Edits to a helical minibinder against peptide deformylase

The starting design is a 78-residue minibinder that lays its first two helices across a set of strands and adjoining loops on its target, peptide deformylase. All structures and binding effects described here come from computation, not measurement.

Target sequence: MSILKIARMGHPVLLAPAAVVEDVDAPEVQALIGAMAETLADAGGVGLAAPQVHVPLRLFLFHVPASRAEGGIALPLRAVINPMVTPLEGEGKELGWEGCLSIPGLRAAVPRWKAIRLAGVSQEGEAFEEIFTGFAARVVQHETDHLEGVLYPMRMEDFRLFGYNEELDRYGQELL

Starting design: SARQRALDEIYARFRRLLDDGRRMGPHMFEQAQQVGIAIALRTAKRKGLDEAAVRARLVEIHPEAKVLMEADERRRRQ

Computed backbone of the complex, before any changes:
């Protein structure tokens, strides 16, 4: 069992582009995926990118609980290696609340594309392309941004929609 | 054949990623090139295809892939 330390906003590892994963089968990559899965479960979030655990590699993990999933069917935890996100611009963008394990205690309304196509490689080395919409699309865009050195405040358009979770729990739903 | 269909799928995906990247601007095009090469070569390896032949075909599709793959190899040797 390995719980990795999570880098917080201000650490330079979060600001640099991540390196392409050359060999997904490498034991160190597989061990990293396992440790990230334990770290994500311990921290209690929906996604985690390798730079957030101080490893500047182009991979992330995510899951979507049934309560947040379109159609009510959970997306189980999975690793995405060497992702590329292509927006499906016909649906436009929408605002939604985002938090980040690297920016604890806060969240903001962030515009994201409603629909995207994700290309990548699975933990097993299988290439895939999938369309995601809604909250799943939001999570995938958020995690892919980490691999480009982009944090969600860099995507914000209205800083009045940014604050501490306790305050936004009371007042934030009225704002959107 | 199954082998040829797998190769055709590799090359079609590579072209699609490049086209998507071109539409999204210079930064995304640079990413599409690196990611596209990585996905194509990983798929070739997983399916037991001739990786050297796949590398050569990627260069025929997109000549800049040659420079990108050579830069990658220099980094790995350090």

On helix 1, binder R13 and R16 pair with target E129, and binder D20 with target R117. Helix 2 sets A32, V35 and I39 against target M84, R58 and G120, respectively, while its R42 and R46 reach target D25 and E126. Helix 4 meets target E22.

The first step changes G to W at position 21, where the binder's helix 1 only grazes target M84. As a variant of the baseline, meaning the best design so far, this is predicted to be a much weaker binder. No reliable pose emerges, plausibly because an indole ring cannot fit where glycine sat.

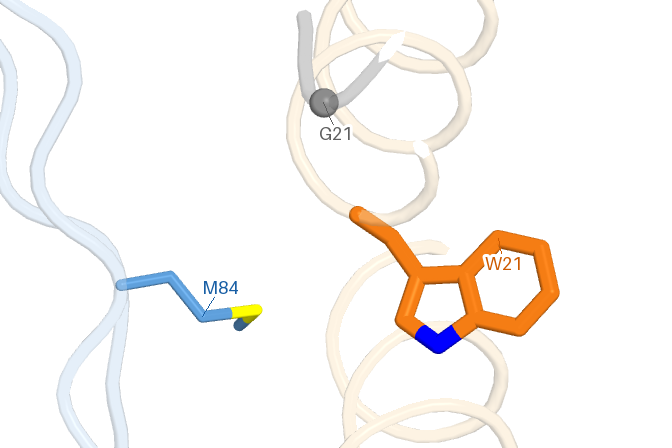
G to W at binder position 21 beside target M84, with the old residue gray, the new side chain orange and the target blue. The close-ups each come from a single predicted structure, whose polar contacts are dashed; the discussion ignores those that don't recur across predictions.

Consider next L to P at position 17, A to M at 32 and R to K at 42. Binder L17 lightly touches target M84, A119 and E129, binder A32 rests on M84, and binder R42 pairs with target D25 while lying against V121 and G125. Relative to the baseline, predicted affinity is greatly lowered. The binder cannot be placed with confidence. Proline may disrupt helix 1, but its effect is not isolated.

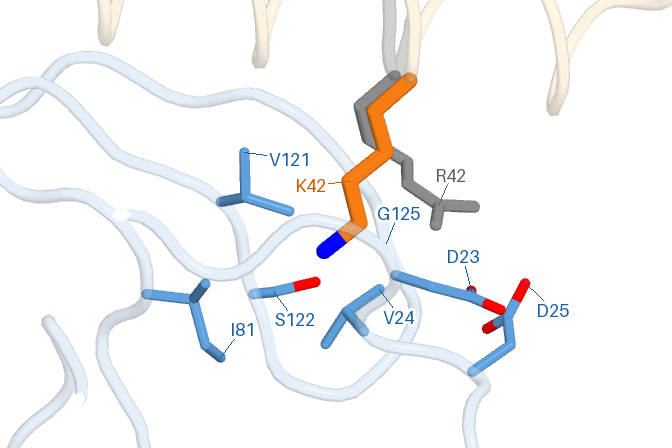
R to K at position 42 near target D25, V121 and G125, with the variant laid onto the earlier pose.

The third step changes D to Y at position 20, replacing an aspartate that hydrogen-bonds to target T86 and forms a salt bridge with R117. Modelled binding is far worse than that of the baseline. The tyrosine lies against target M84 and V85, and the pose shifts, separating binder R16 from target E129 and binder H27 from target E148. New packing elsewhere apparently cannot repay the lost polar contacts.

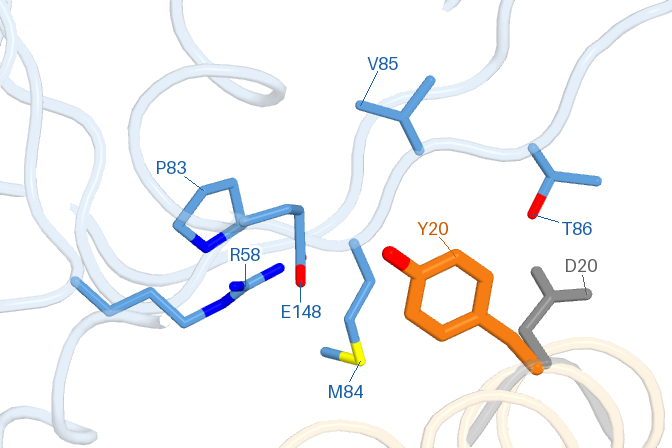
D to Y at position 20 near target M84, V85 and T86, with the old binder laid onto the new pose.

The fourth step combines D to Y at position 20 with Q to M at 34 and I to T at 39. Besides the aspartate's contacts, this involves binder Q34, which grazes target V20, and binder I39, which covers target A119 and G120. The variant is predicted to be a much weaker binder than the baseline. It has no dependable pose. The tyrosine is damaging by itself, so the other edits cannot be judged.

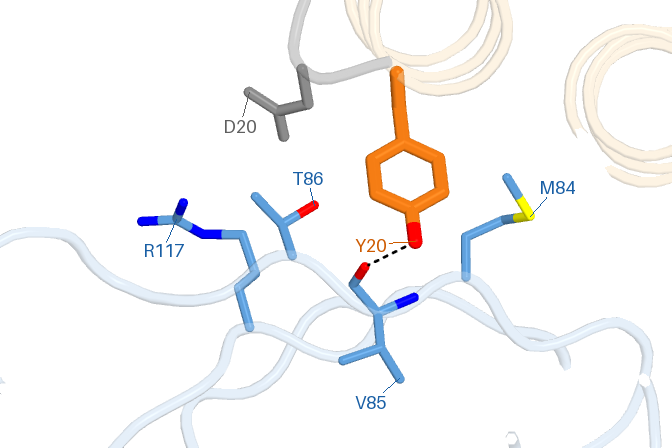
D to Y at position 20 among target M84, V85, T86 and R117.

Consider M to I at position 24, T to R at 43 and R to Y at 46. Binder M24 lies on target T86 and P87, binder T43 brushes target A127, and binder R46 engages the target's E124 backbone, G125 and the E126 carboxylate. Computed affinity falls far below the baseline. No pose is convincing. Losing the arginine's charge pair is one possible cause among several.

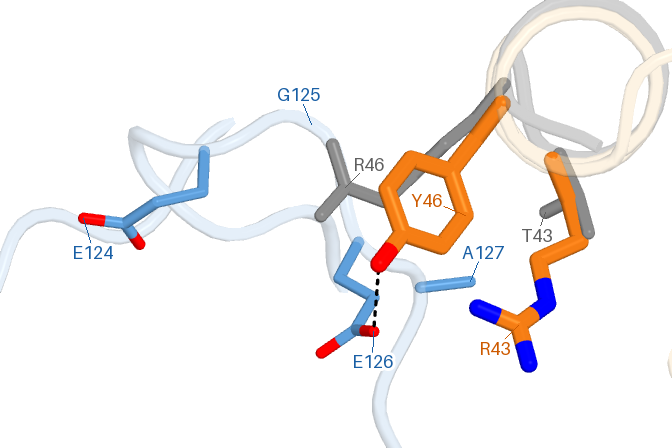
R to Y at position 46 and T to R at 43, beside target E124 through A127.

The sixth step changes T to S at position 43, removing a methyl group from the residue that brushes target A127. Predicted binding is better than that of the baseline, and this variant becomes the new baseline. Serine touches A127 just as lightly, so the contacts do not explain the gain.

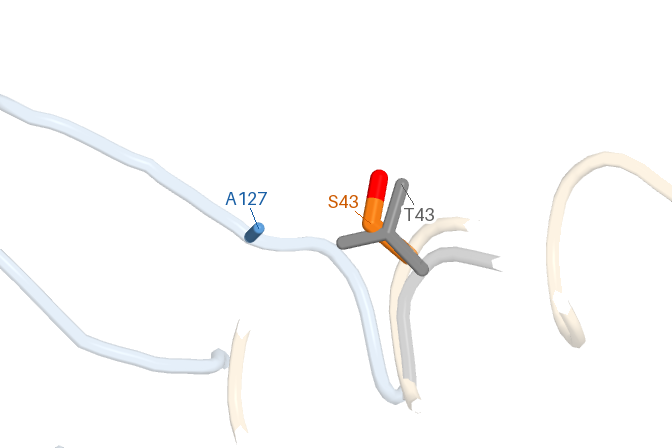
T to S at position 43 beside target A127.

The seventh step changes I to M at position 39, S to F at 43 and R to L at 76. The isoleucine rests on target G120, the serine grazes A127, and the arginine lies against E22. This variant is expected to be a far weaker binder than the baseline. Its placement is uncertain. Longer or bulkier side chains may hold helix 2 off the strands, though no single edit can be blamed.

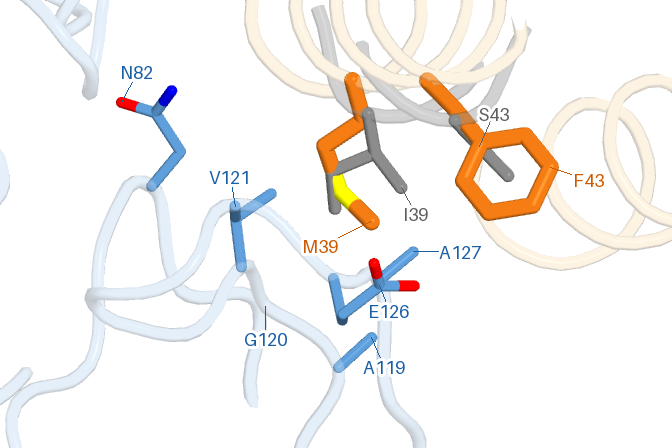
I to M at position 39 and S to F at 43, near target G120, V121 and A127.

Consider V to P at position 35, where the valine sits against target R58 and N82. Relative to the baseline, predicted affinity is sharply lowered. No trustworthy pose remains. Proline lacks the amide hydrogen needed for helical hydrogen bonding and probably distorts helix 2 within the interface.

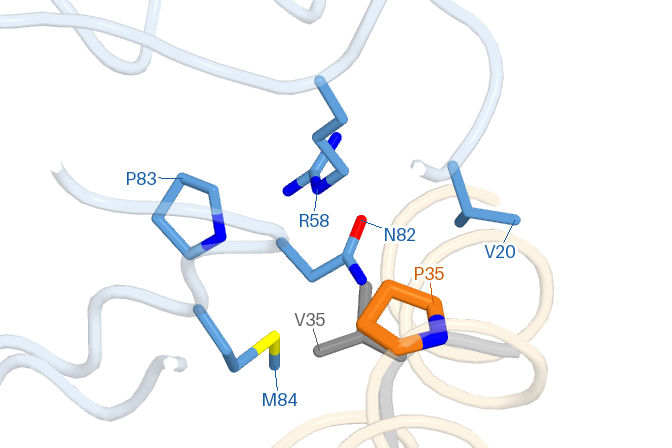
V to P at position 35 near target R58, N82 and M84.

The ninth step changes R to S at position 13, S to E at 43 and R to M at 46. The two arginines form salt bridges with target E129 and E126, respectively, and the serine skims A127. Computed binding is much worse than that of the baseline. Binder S13 hydrogen-bonds to target E129, binder E43 to the backbone of target A127, and binder M46 rests on target G125. Both salt bridges are gone, however, and the combined shift toward negative charge likely suits this acidic patch poorly.

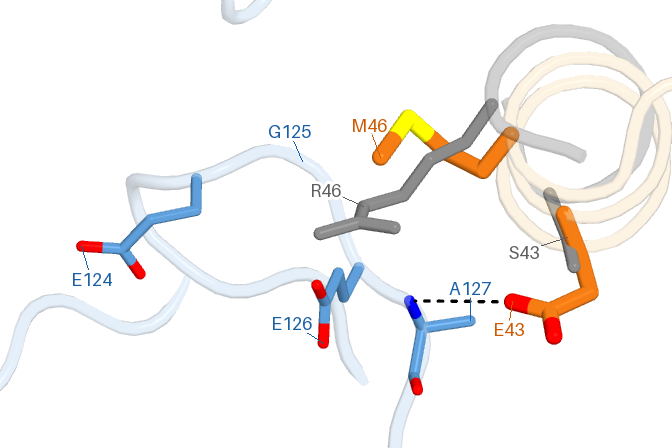
R to M at position 46 and S to E at 43, beside target E124 through A127.

The tenth step changes V to Y at position 35, again replacing the contact with target R58 and N82. The variant is modelled as a much weaker binder than the baseline. Tyrosine hydrogen-bonds to the N82 backbone and reaches target A119, G120, V121 and A127, but the pose shifts and binder D20 loses its salt bridge to target R117. The ring seems to find room only by displacing the binder.

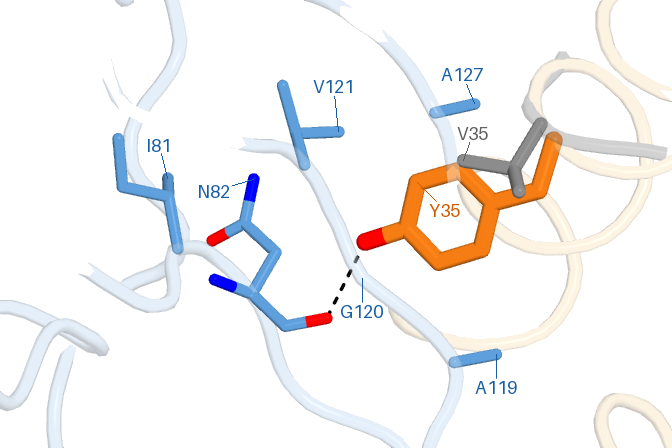
V to Y at position 35 near target N82, G120 and A127, with the old binder laid onto the new pose.

Consider M to F at position 24, where methionine leans on target P87. Predicted affinity is neither clearly raised nor lowered, and the baseline stands. Phenylalanine spreads over target T86, P87 and E89, while binder R23 gains a salt bridge to E89 and binder M28 meets target M84. This site appears to accommodate a ring without rewarding it.

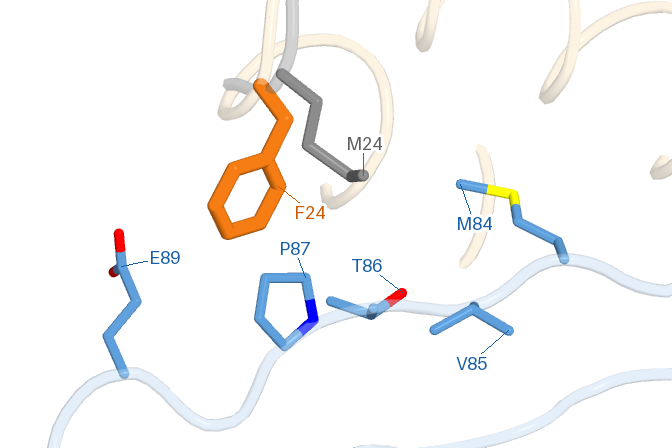
M to F at position 24 near target T86, P87 and E89.

The twelfth step changes Q to R at position 31, where glutamine hydrogen-bonds to target R58 and lies against E148. Modelled binding is better than that of the baseline, so the edit is carried forward. Arginine lies along both target residues and forms a salt bridge with E148, and binder M24 and M28 both gain contact with target M84. These gains presumably outweigh repulsion from the nearby R58.

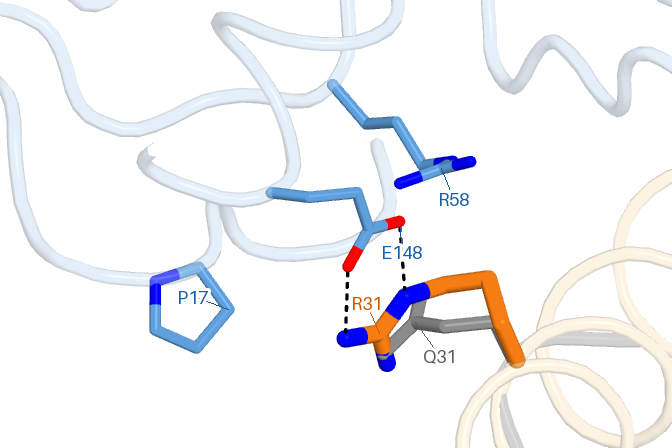
Q to R at position 31 with target P17, R58 and E148.

The thirteenth step changes Q to R at position 34, which only skirts target V20. The variant is predicted to be about as effective a binder as the baseline and is not adopted. Arginine also scarcely reaches V20, and binder R42 loses its contact with target V24. Position 34 is probably too peripheral to matter much alone.

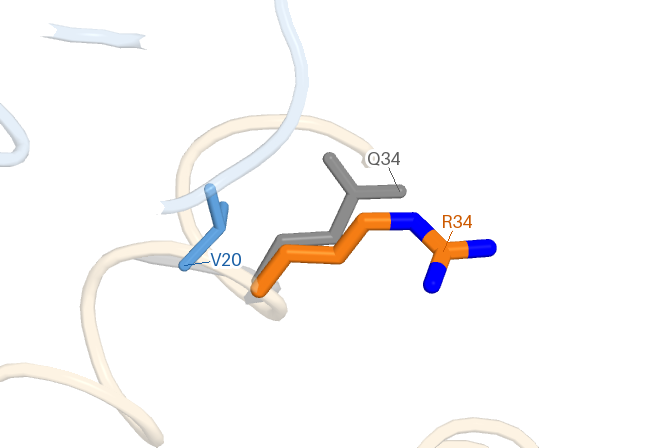
Q to R at position 34 beside target V20.

Consider V to S at position 35, the valine seated on target R58 and N82. Relative to the baseline, computed affinity is greatly lowered. Serine hydrogen-bonds to the backbone of target N82 and P83, but the valine's packing disappears, and binder R31 no longer rests on target R58. Together with proline and tyrosine, this suggests a need for compact nonpolar bulk on an intact helix.

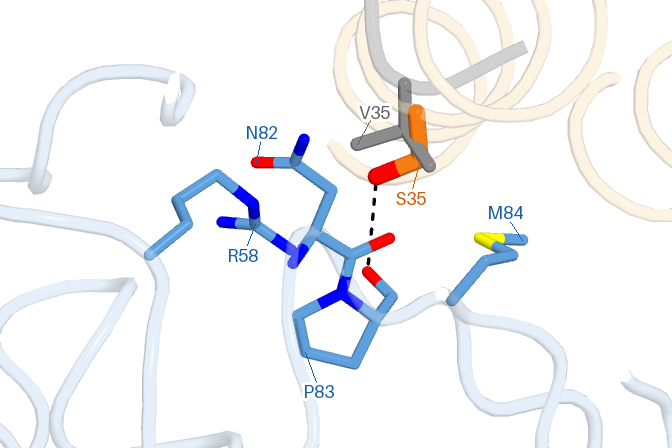
V to S at position 35 near target R58, N82 and P83.

The fifteenth step changes Q to R at position 34, R to Q at 42 and A to E at 71. Binder Q34 grazes target V20, binder R42 pairs with target D25 and lies on V24, V121 and G125, and binder A71 makes no lasting target contact. Predicted binding is better than that of the baseline, and all three edits are kept. Binder Q42 retains the packing and hydrogen-bonds to the backbone of target V24, while binder K45 gains salt bridges to target D23 and D25. Positions 34 and 71 gain no contacts. The rearrangement at this acidic loop is a plausible explanation, but no variant isolates it.

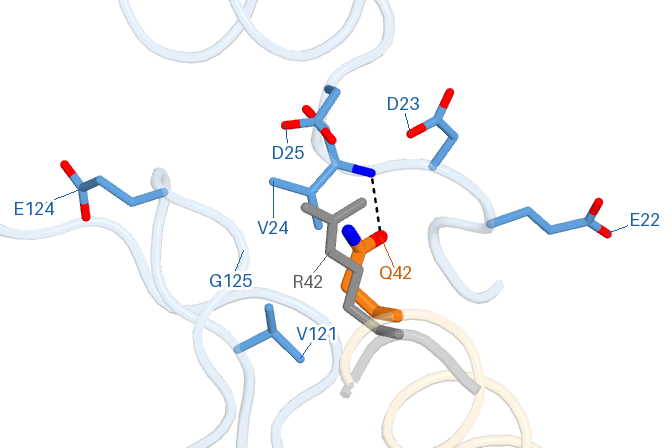
R to Q at position 42 near target D23, V24, D25 and V121.

The sixteenth step changes H to K at position 27, where histidine now only brushes target E148. Expected binding is on par with that of the baseline, which is retained. Lysine makes equally slight contact, so its charge probably adds little.

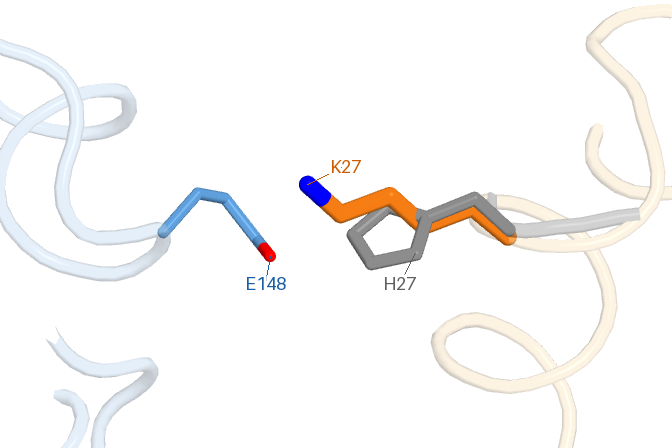
H to K at position 27 beside target E148.

The best design overall comes from the fifteenth step and carries R31, R34, Q42, S43 and E71. It is predicted to bind far better than the start, through a confidently modelled interface.

Final design: SARQRALDEIYARFRRLLDDGRRMGPHMFERAQRVGIAIALQSAKRKGLDEAAVRARLVEIHPEAKVLMEEDERRRRQ

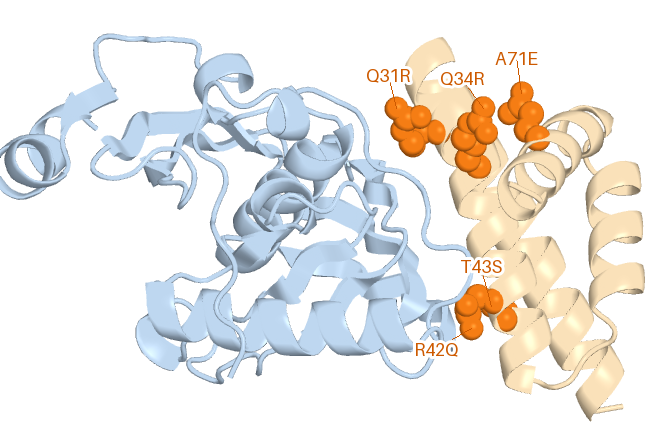
The whole final complex, with the target pale blue, the binder pale orange and side chains that differ from the start as orange spheres.

The predictions favor a close-fitting nonpolar center ringed by complementary charges. At the center, binder L17, M28 and A32 meet target M84, binder I39 covers target G120 and V121, and valine is preferred at binder position 35 over every replacement tried. Around it, they favor aspartate at 20 for target T86 and R117, and arginine at 31 for target E148. With less direct support, they also favor binder R13 and R16 facing target E129, binder R46 and K47 facing target E126, and binder Q42 and K45 at the target's D23 to D25 loop. A small serine suits binder position 43, while 24, 27 and 34 each tolerate the single edit tried. The predictions argue against proline in the contacting helices, large rings at binder positions 20, 21 and 35, and giving up central packing or salt bridges for hydrogen bonds alone.